Mutating a nanobody against a Saprospirales cytochrome c

The target, cytochrome c from Saprospirales: MVEDEKPQEAYTGRIKEVQLNDPLDEAMIEKGKSIYELKCSACHKLTDQRVVGPGWKGITKQRDPVWIMNMIVDPDAMLANDPTAQELLKECLVRMPNQNLSDEEARSVLEFMFFNDAKE

The starting nanobody: QVQLVESGGGLVQAGGSLTLSCVASGRTIRKYVMGWFRQAPGKEREFVAAIRDFPIKTNYADSVKGRFTISRDDAKNTVYLQMNSLKPEETAVYYCAASRIYRADGEGIPADYWGQGTQVTVSS

Predicted starting complex, target first:
């Protein structure tokens, strides 16, 4: 089979761009922290420890911000189409559920991820 | 505010090599997509290469693929462009650029910040 049948159309998800804040936005950090505690912490630690899903220590230094946003807002599409997400699914016990976050809420979670990585 | 200062330009014979450097100050280049553009006399500025961190991803204009290599050293707050097998048509002012905008596609960057440029002249 010829290698270029599918890889030339790499999946990127519905979020096509992300503008980062420098410095970080404090209101977004607080909102993102609240969402993390309510919806994400059962499966993800803020350390590098894996519980159900991977820990978030260093995630903003390991994963592209656009990729992170798409995993948050539409995990089903990413798991269906993105090779990196599919590799992670093979290593996890459960599929990452869709938490029905808006783009704005996901953007706040991303800001909190940057805050968590800056504490190191 | 990010300030970008290019260096390493000069005169080189066709087929030669040159390394450009771009030192940033004011902010760390982490969380920025860094890139190089060039502008030949009488032509529009054109994209050459871009690099983003975490993970490292690079993109090149087709005309330079295989000959140019972009890299970054976040500890030194510096971006490099290694240019090999240079051609006379690559004579231009080379500009360093930075963007806070990460795009899914890899072509170009919507640069927020620009350096003043460094002249590269490739003689035949």
């Amino acid at each position: 089979m010829v290698e270029d049948e599918k890889p030339q159309e790499a999946y990127t998800g519905r979020i096509k761009e992300v503008q980062l804040n420098d410095p970080l936005d404090e209101a977004m950090i607080e909102k993102g922290k609240s969402i993390y505690e309510l919806k994400c912490s059962a499966c993800h630690k803020l350390t590098d420890q894996r519980v159900v899903g991977p820990g978030w220590k260093g995630i903003t230094k390991q994963r592209d911000p656009v990729w992170i946003m798409n995993m948050i807002v539409d995990p089903d599409a990413m798991l269906a189409n993105d090779p990196t997400a599919q590799e992670l699914l093979k290593e996890c016990l459960v599929r990452m559920p869709n938490q029905n976050l808006s783009d704005e809420e996901a953007r706040s979670v991303l800001e909190f991820m940057f805050f968590n990585d800056a504490k190191e | 505010q990010v300030q970008l200062v290019e260096s390493g330009g000069g005169l080189v014979q066709a087929g030669g090599s040159l390394t450009l450097s771009c030192v940033a100050s004011g902010r760390t280049i982490r969380k920025y997509v860094m890139g190089w553009f060039r502008q030949a006399p009488g032509k529009e500025r054109e994209f050459v290469a871009a690099i983003r961190d975490f993970p490292i991803k690079t993109n090149y204009a087709d005309s330079v693929k295989g000959r140019f290599t972009i890299s970054r050293d976040d500890a030194k707050n510096t971006v490099y462009l290694q240019m090999n097998s240079l051609k006379p048509e690559e004579t231009a002012v080379y500009y360093c650029a930075a963007s806070r905008i990460y795009r899914a596609d890899g072509e170009g960057i919507p640069a927020d910040y620009w350096g003043q440029g460094t002249q590269v002249t490739v003689s035949s």

The site spans two stretches of the target. One runs from Thr12 to Leu24, mostly loop around a short strand at Glu17 to Gln19. The other, Thr60 to Val66, combines helix and loop, and helical Phe114 completes the surface. Initially the binder's CDR1 meets target Asn21, Asp22 and Phe114, CDR2 lies against Lys61 to Asp64, and CDR3 follows the strand.

All structures and binding outcomes here are computed, with no experiment behind them. Each round mutates the current lead, at first the starting nanobody. Numbering is sequential along each chain, not by an antibody scheme.

Do Phe54Leu and Pro55Ile in CDR2, with Arg103Asp in CDR3, reduce affinity? Yes, predicted affinity falls sharply, and the starting design stays. Binder Phe54 and Pro55 lay against target Lys61, Arg63 and Asp64, while Arg103 formed a salt bridge with target Glu17. The variant cannot be placed reliably. Aspartate facing glutamate could be repulsive, but any of the three mutations may contribute.

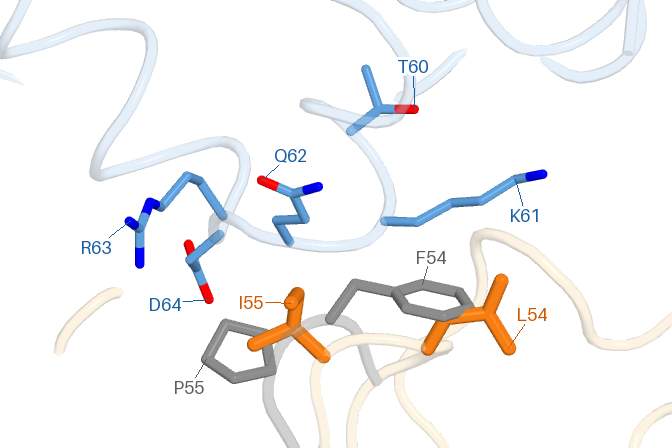
Phe54Leu and Pro55Ile by target Thr60 to Asp64, with old side chains gray, new ones orange and target residues blue. Each close-up shows one of several predicted models, with close polar atoms joined by dashes; the description keeps to bonds found in a majority of the models.

Is the variant with Asp53Arg and Phe54Gln in CDR2 and Ile101Thr in CDR3 a downgrade? No, it is a predicted upgrade and becomes the current lead. Binder Gln54 keeps phenylalanine's contact with target Lys61 and backbone hydrogen bond with Asp64. Thr101 still touches target Glu17 but no longer Gln19, and position 53 has no lasting contact before or after. Polar side chains may suit this polar surface, though the contacts do not explain the gain.

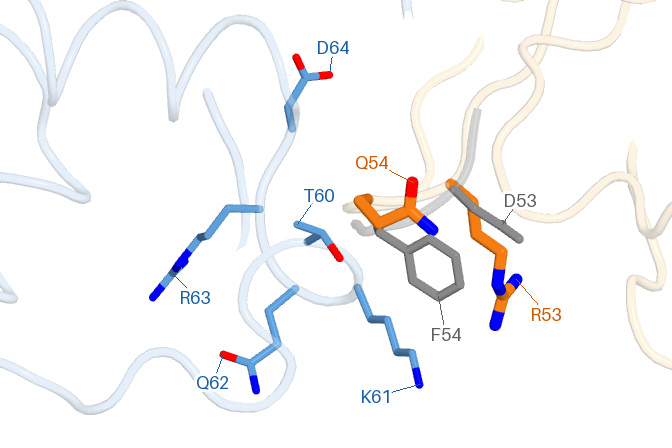
Phe54Gln and Asp53Arg, with target Thr60 to Asp64.

What would you expect Pro55Leu in CDR2 to do to binding? It should strengthen it, according to the prediction, and the mutation is kept. Proline only grazed target Gln62, whereas leucine rests against it, and binder Arg53 now reaches target Lys61. Leucine's longer side chain and freer backbone probably let the loop settle closer.

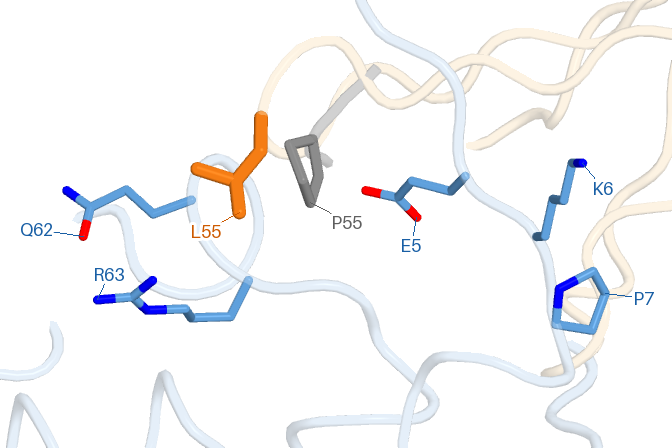
Pro55Leu, with target Gln62, Arg63 and Glu5 to Pro7.

How do Lys31His in CDR1 and Asp105Glu in CDR3 affect binding? They have little predicted effect, so the lead stands. Binder Lys31 made a hydrogen bond to the target's Asn21 backbone and a salt bridge with Asp22; histidine trades both for contact with Phe114. Position 105 stays off the interface, and binder Arg52 loses its packing against target Asp64. The new ring contact may offset the losses.

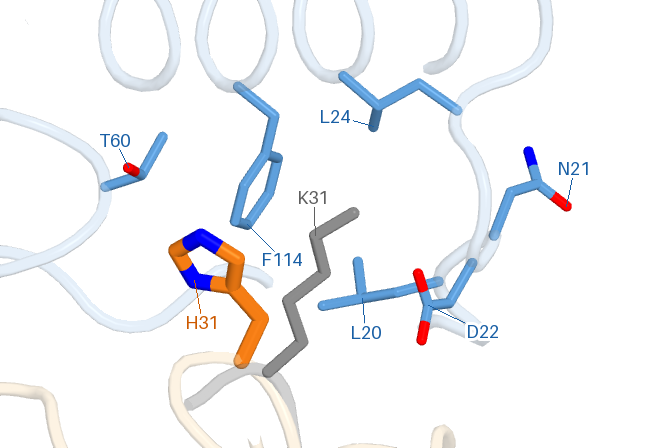
Lys31His, with target Asn21, Asp22, Leu24 and Phe114.

After Arg27Thr in CDR1 and Arg52His and Arg53His in CDR2, does the nanobody bind more or less avidly? Much less avidly, the model suggests, and the mutations are dropped. Binder Arg27 and Arg52 formed salt bridges with target Asp22 and Asp64, and Arg53 touched Lys61. No dependable binding pose remains. Threonine is neutral and histidine mostly so, making lost charge pairing a plausible cause.

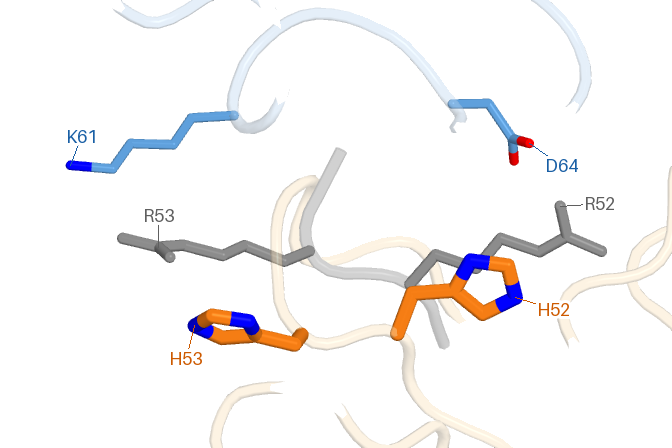
Arg53His and Arg52His, with target Lys61 and Asp64.

Do Thr58Val in CDR2 and Arg103Ile in CDR3 lower affinity? Yes, computed affinity decreases, and neither is kept. Position 58 has no steady contact either way. Isoleucine gives up arginine's salt bridge with target Glu17, merely brushing it and Lys16. Binder Thr101 gains a hydrogen bond to target Gln19, while Arg52 loses packing against Asp64. The missing salt bridge is the likeliest cost.

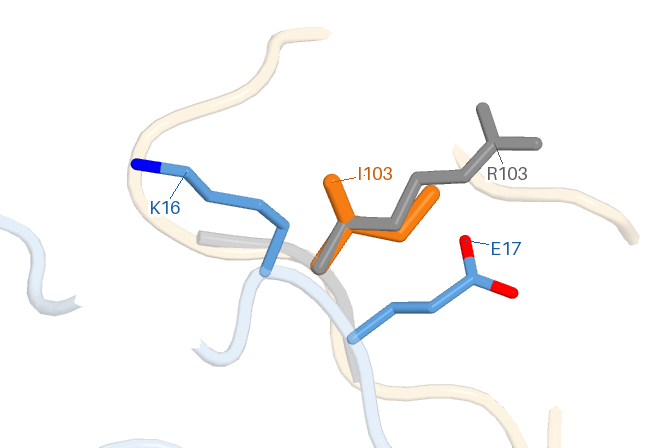
Arg103Ile, with target Lys16 and Glu17.

Should Arg52Lys and Arg53Gln in CDR2, with Tyr102Ile in CDR3, count as a downgrade? Yes, a large predicted one, so the lead is unchanged. Binder Lys52 keeps the salt bridge with target Asp64 but not the packing, and Gln53 leaves Lys61 to skim Leu20 and Pro65. Ile102 retains tyrosine's backbone bond with target Val18 and contacts with Leu20 and Pro65, adding Val66. Binder Lys31 loses its bond to target Asn21. No single culprit stands out.

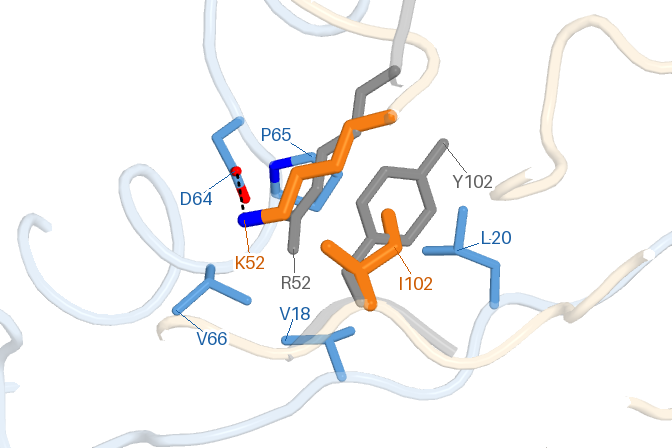
Tyr102Ile and Arg52Lys, with target Val18, Leu20 and Asp64 to Val66.

What might Arg27Tyr in CDR1 and Arg53Asp in CDR2 do to binding strength? They are predicted to weaken it greatly and are discarded. Binder Tyr27 still touches target Asp22 but cannot form arginine's salt bridge. Asp53 hardly reaches target Lys61, although it replaces a like charge with an opposite one. Both mutations make the binder less positive, which may matter near this site's acidic residues.

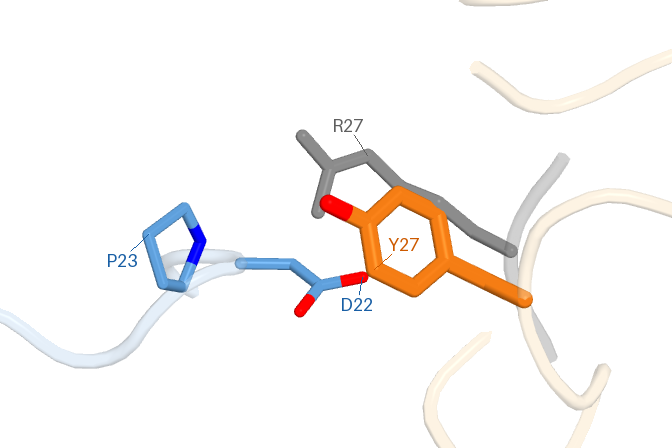
Arg27Tyr, with target Asp22 and Pro23.

What about Arg100Asp in CDR3? It severely impairs modelled binding and is not kept. The backbone-to-backbone hydrogen bond with target Leu20 survives, but arginine's additional bond to that backbone and its packing against Leu20 disappear. Aspartate probably offers too little nonpolar surface, and its charge may be unwelcome near target Asp22.

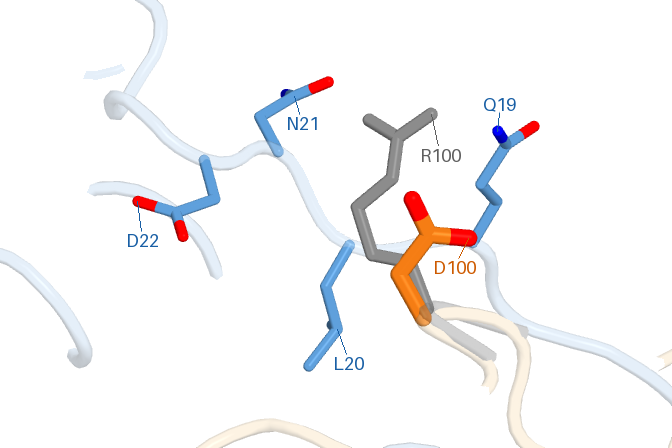
Arg100Asp, with target Gln19 to Asp22.

With Lys31Arg in CDR1 and Arg100Leu in CDR3, is binding tighter or looser? It is predicted to be tighter, and this becomes the current lead. Binder Arg31 preserves lysine's bonds to target Asn21 and Asp22 while reaching Leu24 and Phe114. Leu100 loses arginine's extra hydrogen bond but keeps the backbone pairing with target Leu20 and lies against both Leu20 and Asp22. Binder Arg27 also gains contact with target Pro23, and Leu55 a backbone bond with Lys61. Broader packing may explain the gain, though the two mutations cannot be credited separately.

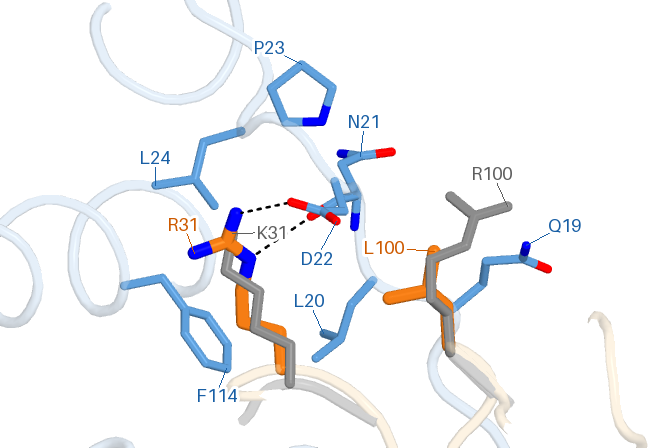
Lys31Arg and Arg100Leu, with target Gln19 to Leu24 and Phe114.

Does Arg52Lys in CDR2, on its own, reduce affinity? No, predicted affinity holds steady, and the lead keeps its arginine. Lysine reproduces both the packing and the salt bridge with target Asp64. Either positive side chain seems to serve, suggesting that the earlier loss involving Arg52Lys owed more to its companion mutations.

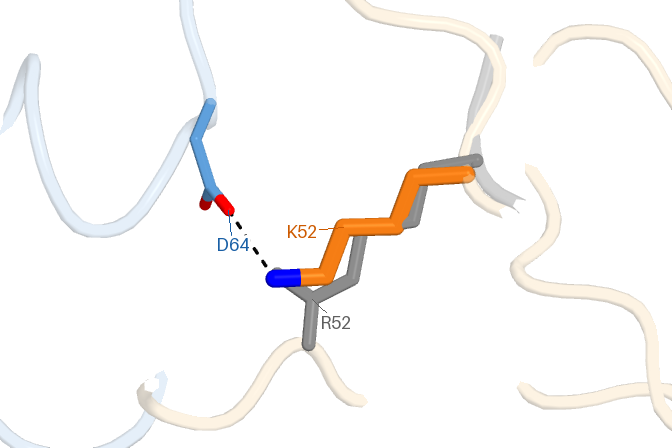
Arg52Lys, with target Asp64.

Is Tyr102Arg in CDR3 a step down from the current lead? Yes, it is a predicted downgrade and is set aside. Arginine keeps the backbone bond with target Val18 and still touches Leu20 and Pro65. Binder Thr101 gains a bond to target Gln19, while Leu55 loses its bond with Lys61. A flexible, charged chain probably fits this nonpolar patch less well than tyrosine's ring.

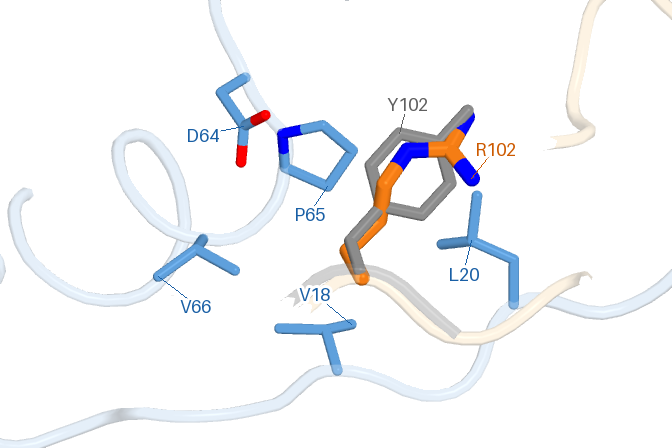
Tyr102Arg, with target Val18, Leu20 and Asp64 to Val66.

What would you expect from Thr28Asn in CDR1 and Leu100Phe in CDR3? Binding is computed to weaken markedly, so the lead stays. Binder position 28 loses a faint contact with target Asp22. Phe100 keeps the backbone bond with target Leu20 and touches Asp22, but no longer nestles against Leu20. Binder Arg27, Gln54 and Leu55 also lose contacts with target Pro23, Pro65 and Lys61, respectively. The ring may be too bulky, unsettling the neighboring loops.

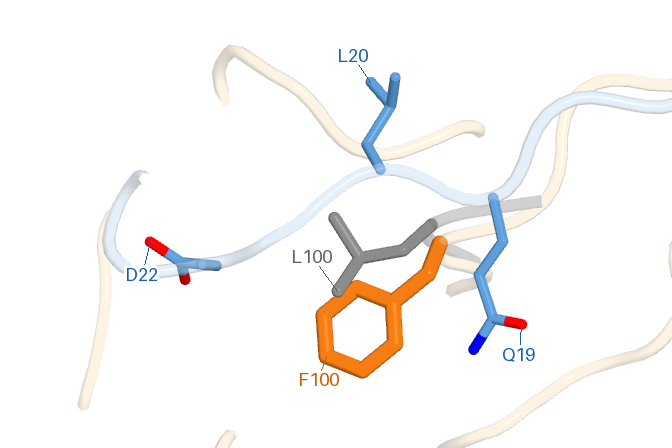
Leu100Phe, with target Gln19, Leu20 and Asp22.

How does binding respond to Gln54Arg in CDR2 with Thr101Ser and Ala104Val in CDR3? It is impaired in the prediction, and none is carried forward. In the lead, binder Gln54 hydrogen-bonds to the target's Thr60 backbone and touches Lys61 through Pro65. Arginine holds none of these contacts, and neighboring Leu55 lets go too. Ser101 swaps packing for a hydrogen bond with target Glu17, and Val104 keeps alanine's contacts with Thr12 and Lys16. The damage probably lies in CDR2, where arginine would face the positive target residues Lys61 and Arg63.

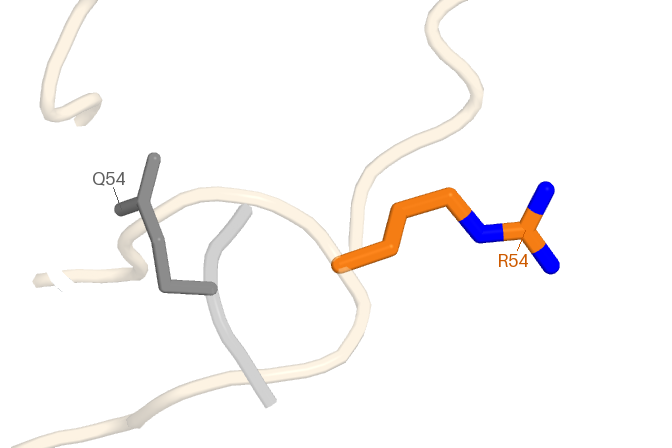
Gln54Arg, with the old binder laid onto the new pose and no target residue near enough to draw.

After Leu100Ile and Asp105Ser in CDR3, does the nanobody bind more or less avidly? Apparently neither: modelled binding is about the same, and the lead stands. Isoleucine keeps the backbone bond and packing with target Leu20, exchanging Asp22 for Gln19, while binder Arg27 slips off target Pro23. Position 105 again makes no lasting contact. An aliphatic side chain of leucine's size seems sufficient at 100.

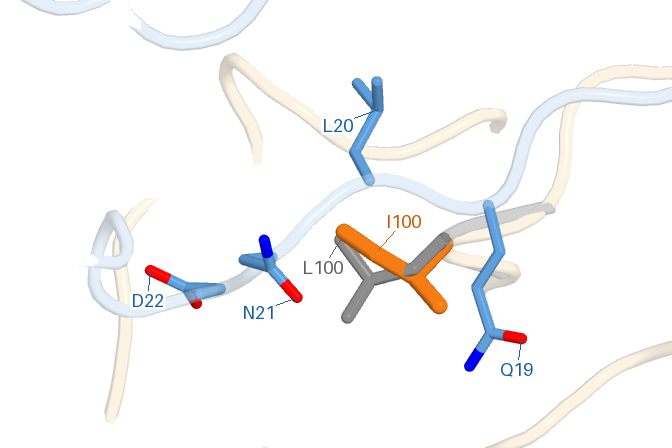
Leu100Ile, with target Gln19 to Asp22.

Do Thr28Asp in CDR1, Leu55Arg in CDR2 and Tyr102Trp in CDR3 reduce affinity? Yes, predicted affinity drops steeply, and all are dropped. The binder shifts position. Asp28 loses threonine's light touch on target Asp22, and Arg55 loses leucine's hold on Lys61 and Gln62. Trp102 keeps tyrosine's contacts and adds target Asp64. Binder Arg53 and Thr101 gain hydrogen bonds, but CDR1 loses packing against target Asp22, Pro23 and Phe114, and binder Arg30 approaches the like-charged target Lys61. Added bulk or misplaced charge could be responsible.

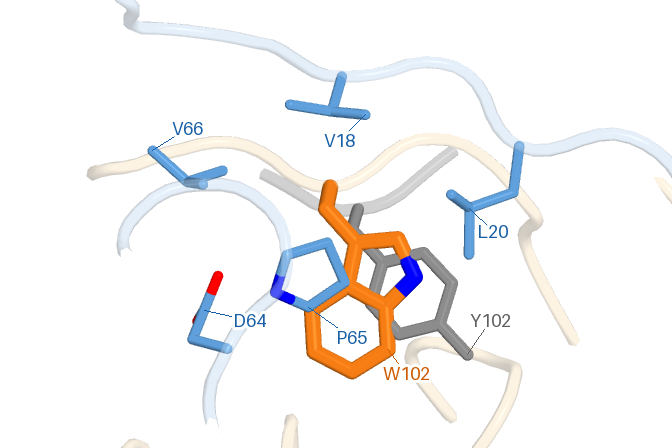
Tyr102Trp, with target Val18, Leu20 and Asp64 to Val66.

Is restoring two starting residues, through Gln54Phe in CDR2 and Leu100Arg in CDR3, a downgrade? Yes, by prediction it is, so the lead holds. Phenylalanine touches only target Lys61, losing glutamine's Thr60 hydrogen bond and wider contacts. Arg100 keeps the backbone bond with target Leu20 but packs against Gln19 instead of Leu20 and Asp22. Binder Leu55 exchanges its bond with target Lys61 for contact with Arg63, and Ala104 leaves Thr12. Both reversions plausibly contribute.

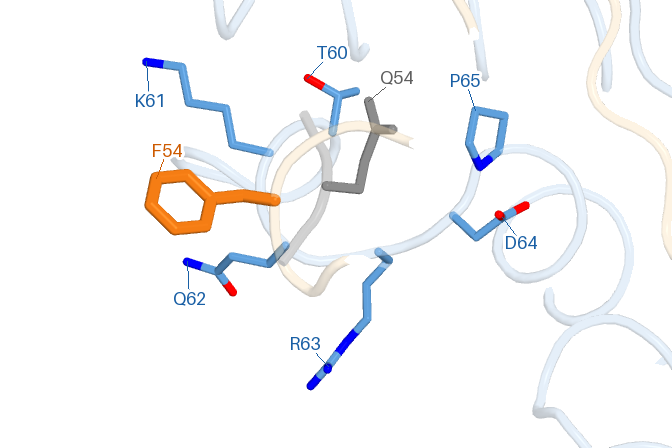
Gln54Phe, with target Thr60 to Pro65.

The best design overall carries Lys31Arg, Asp53Arg, Phe54Gln, Pro55Leu, Arg100Leu and Ile101Thr. It has a confidently modelled interface and is predicted to bind far better than the start.

Its sequence: QVQLVESGGGLVQAGGSLTLSCVASGRTIRRYVMGWFRQAPGKEREFVAAIRRQLIKTNYADSVKGRFTISRDDAKNTVYLQMNSLKPEETAVYYCAASLTYRADGEGIPADYWGQGTQVTVSS

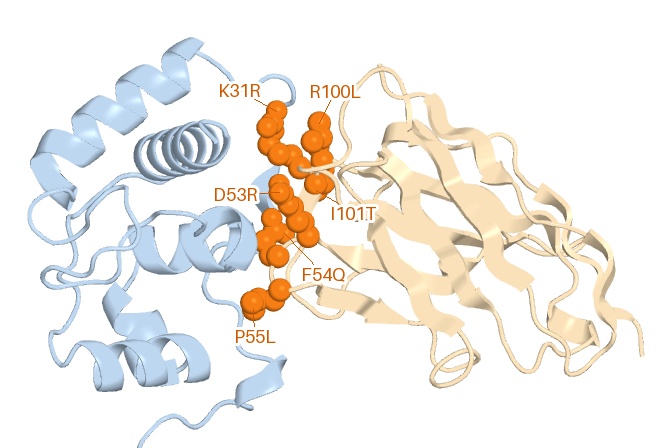
The final complex, with the target pale blue, the binder pale orange and side chains that differ from the start as orange spheres.

The predictions favor positive binder residues facing the target's three acids: arginines at 27 and 31 for Asp22, arginine or lysine at 52 for Asp64, and arginine at 103 for Glu17. In CDR3, they favor backbone hydrogen bonds from 100, 102 and 104 to target Leu20, Val18 and Lys16, with leucine or isoleucine at 100 and tyrosine at 102 covering the nonpolar patch at Leu20 and Pro65. In CDR2, they favor glutamine at 54 and leucine at 55 against target Thr60 to Pro65. Arginine at 53 accompanies the better designs despite neighboring target Lys61, though it was never changed alone. Binder position 105 appears tolerant.

The clearest things to avoid are aspartate at 100 and arginine at 102, each unfavorable by itself. On evidence from combined mutations, the predictions also disfavor phenylalanine at 100, arginine at 54 or 55, and removing the positive charge at 27, 52 or 103.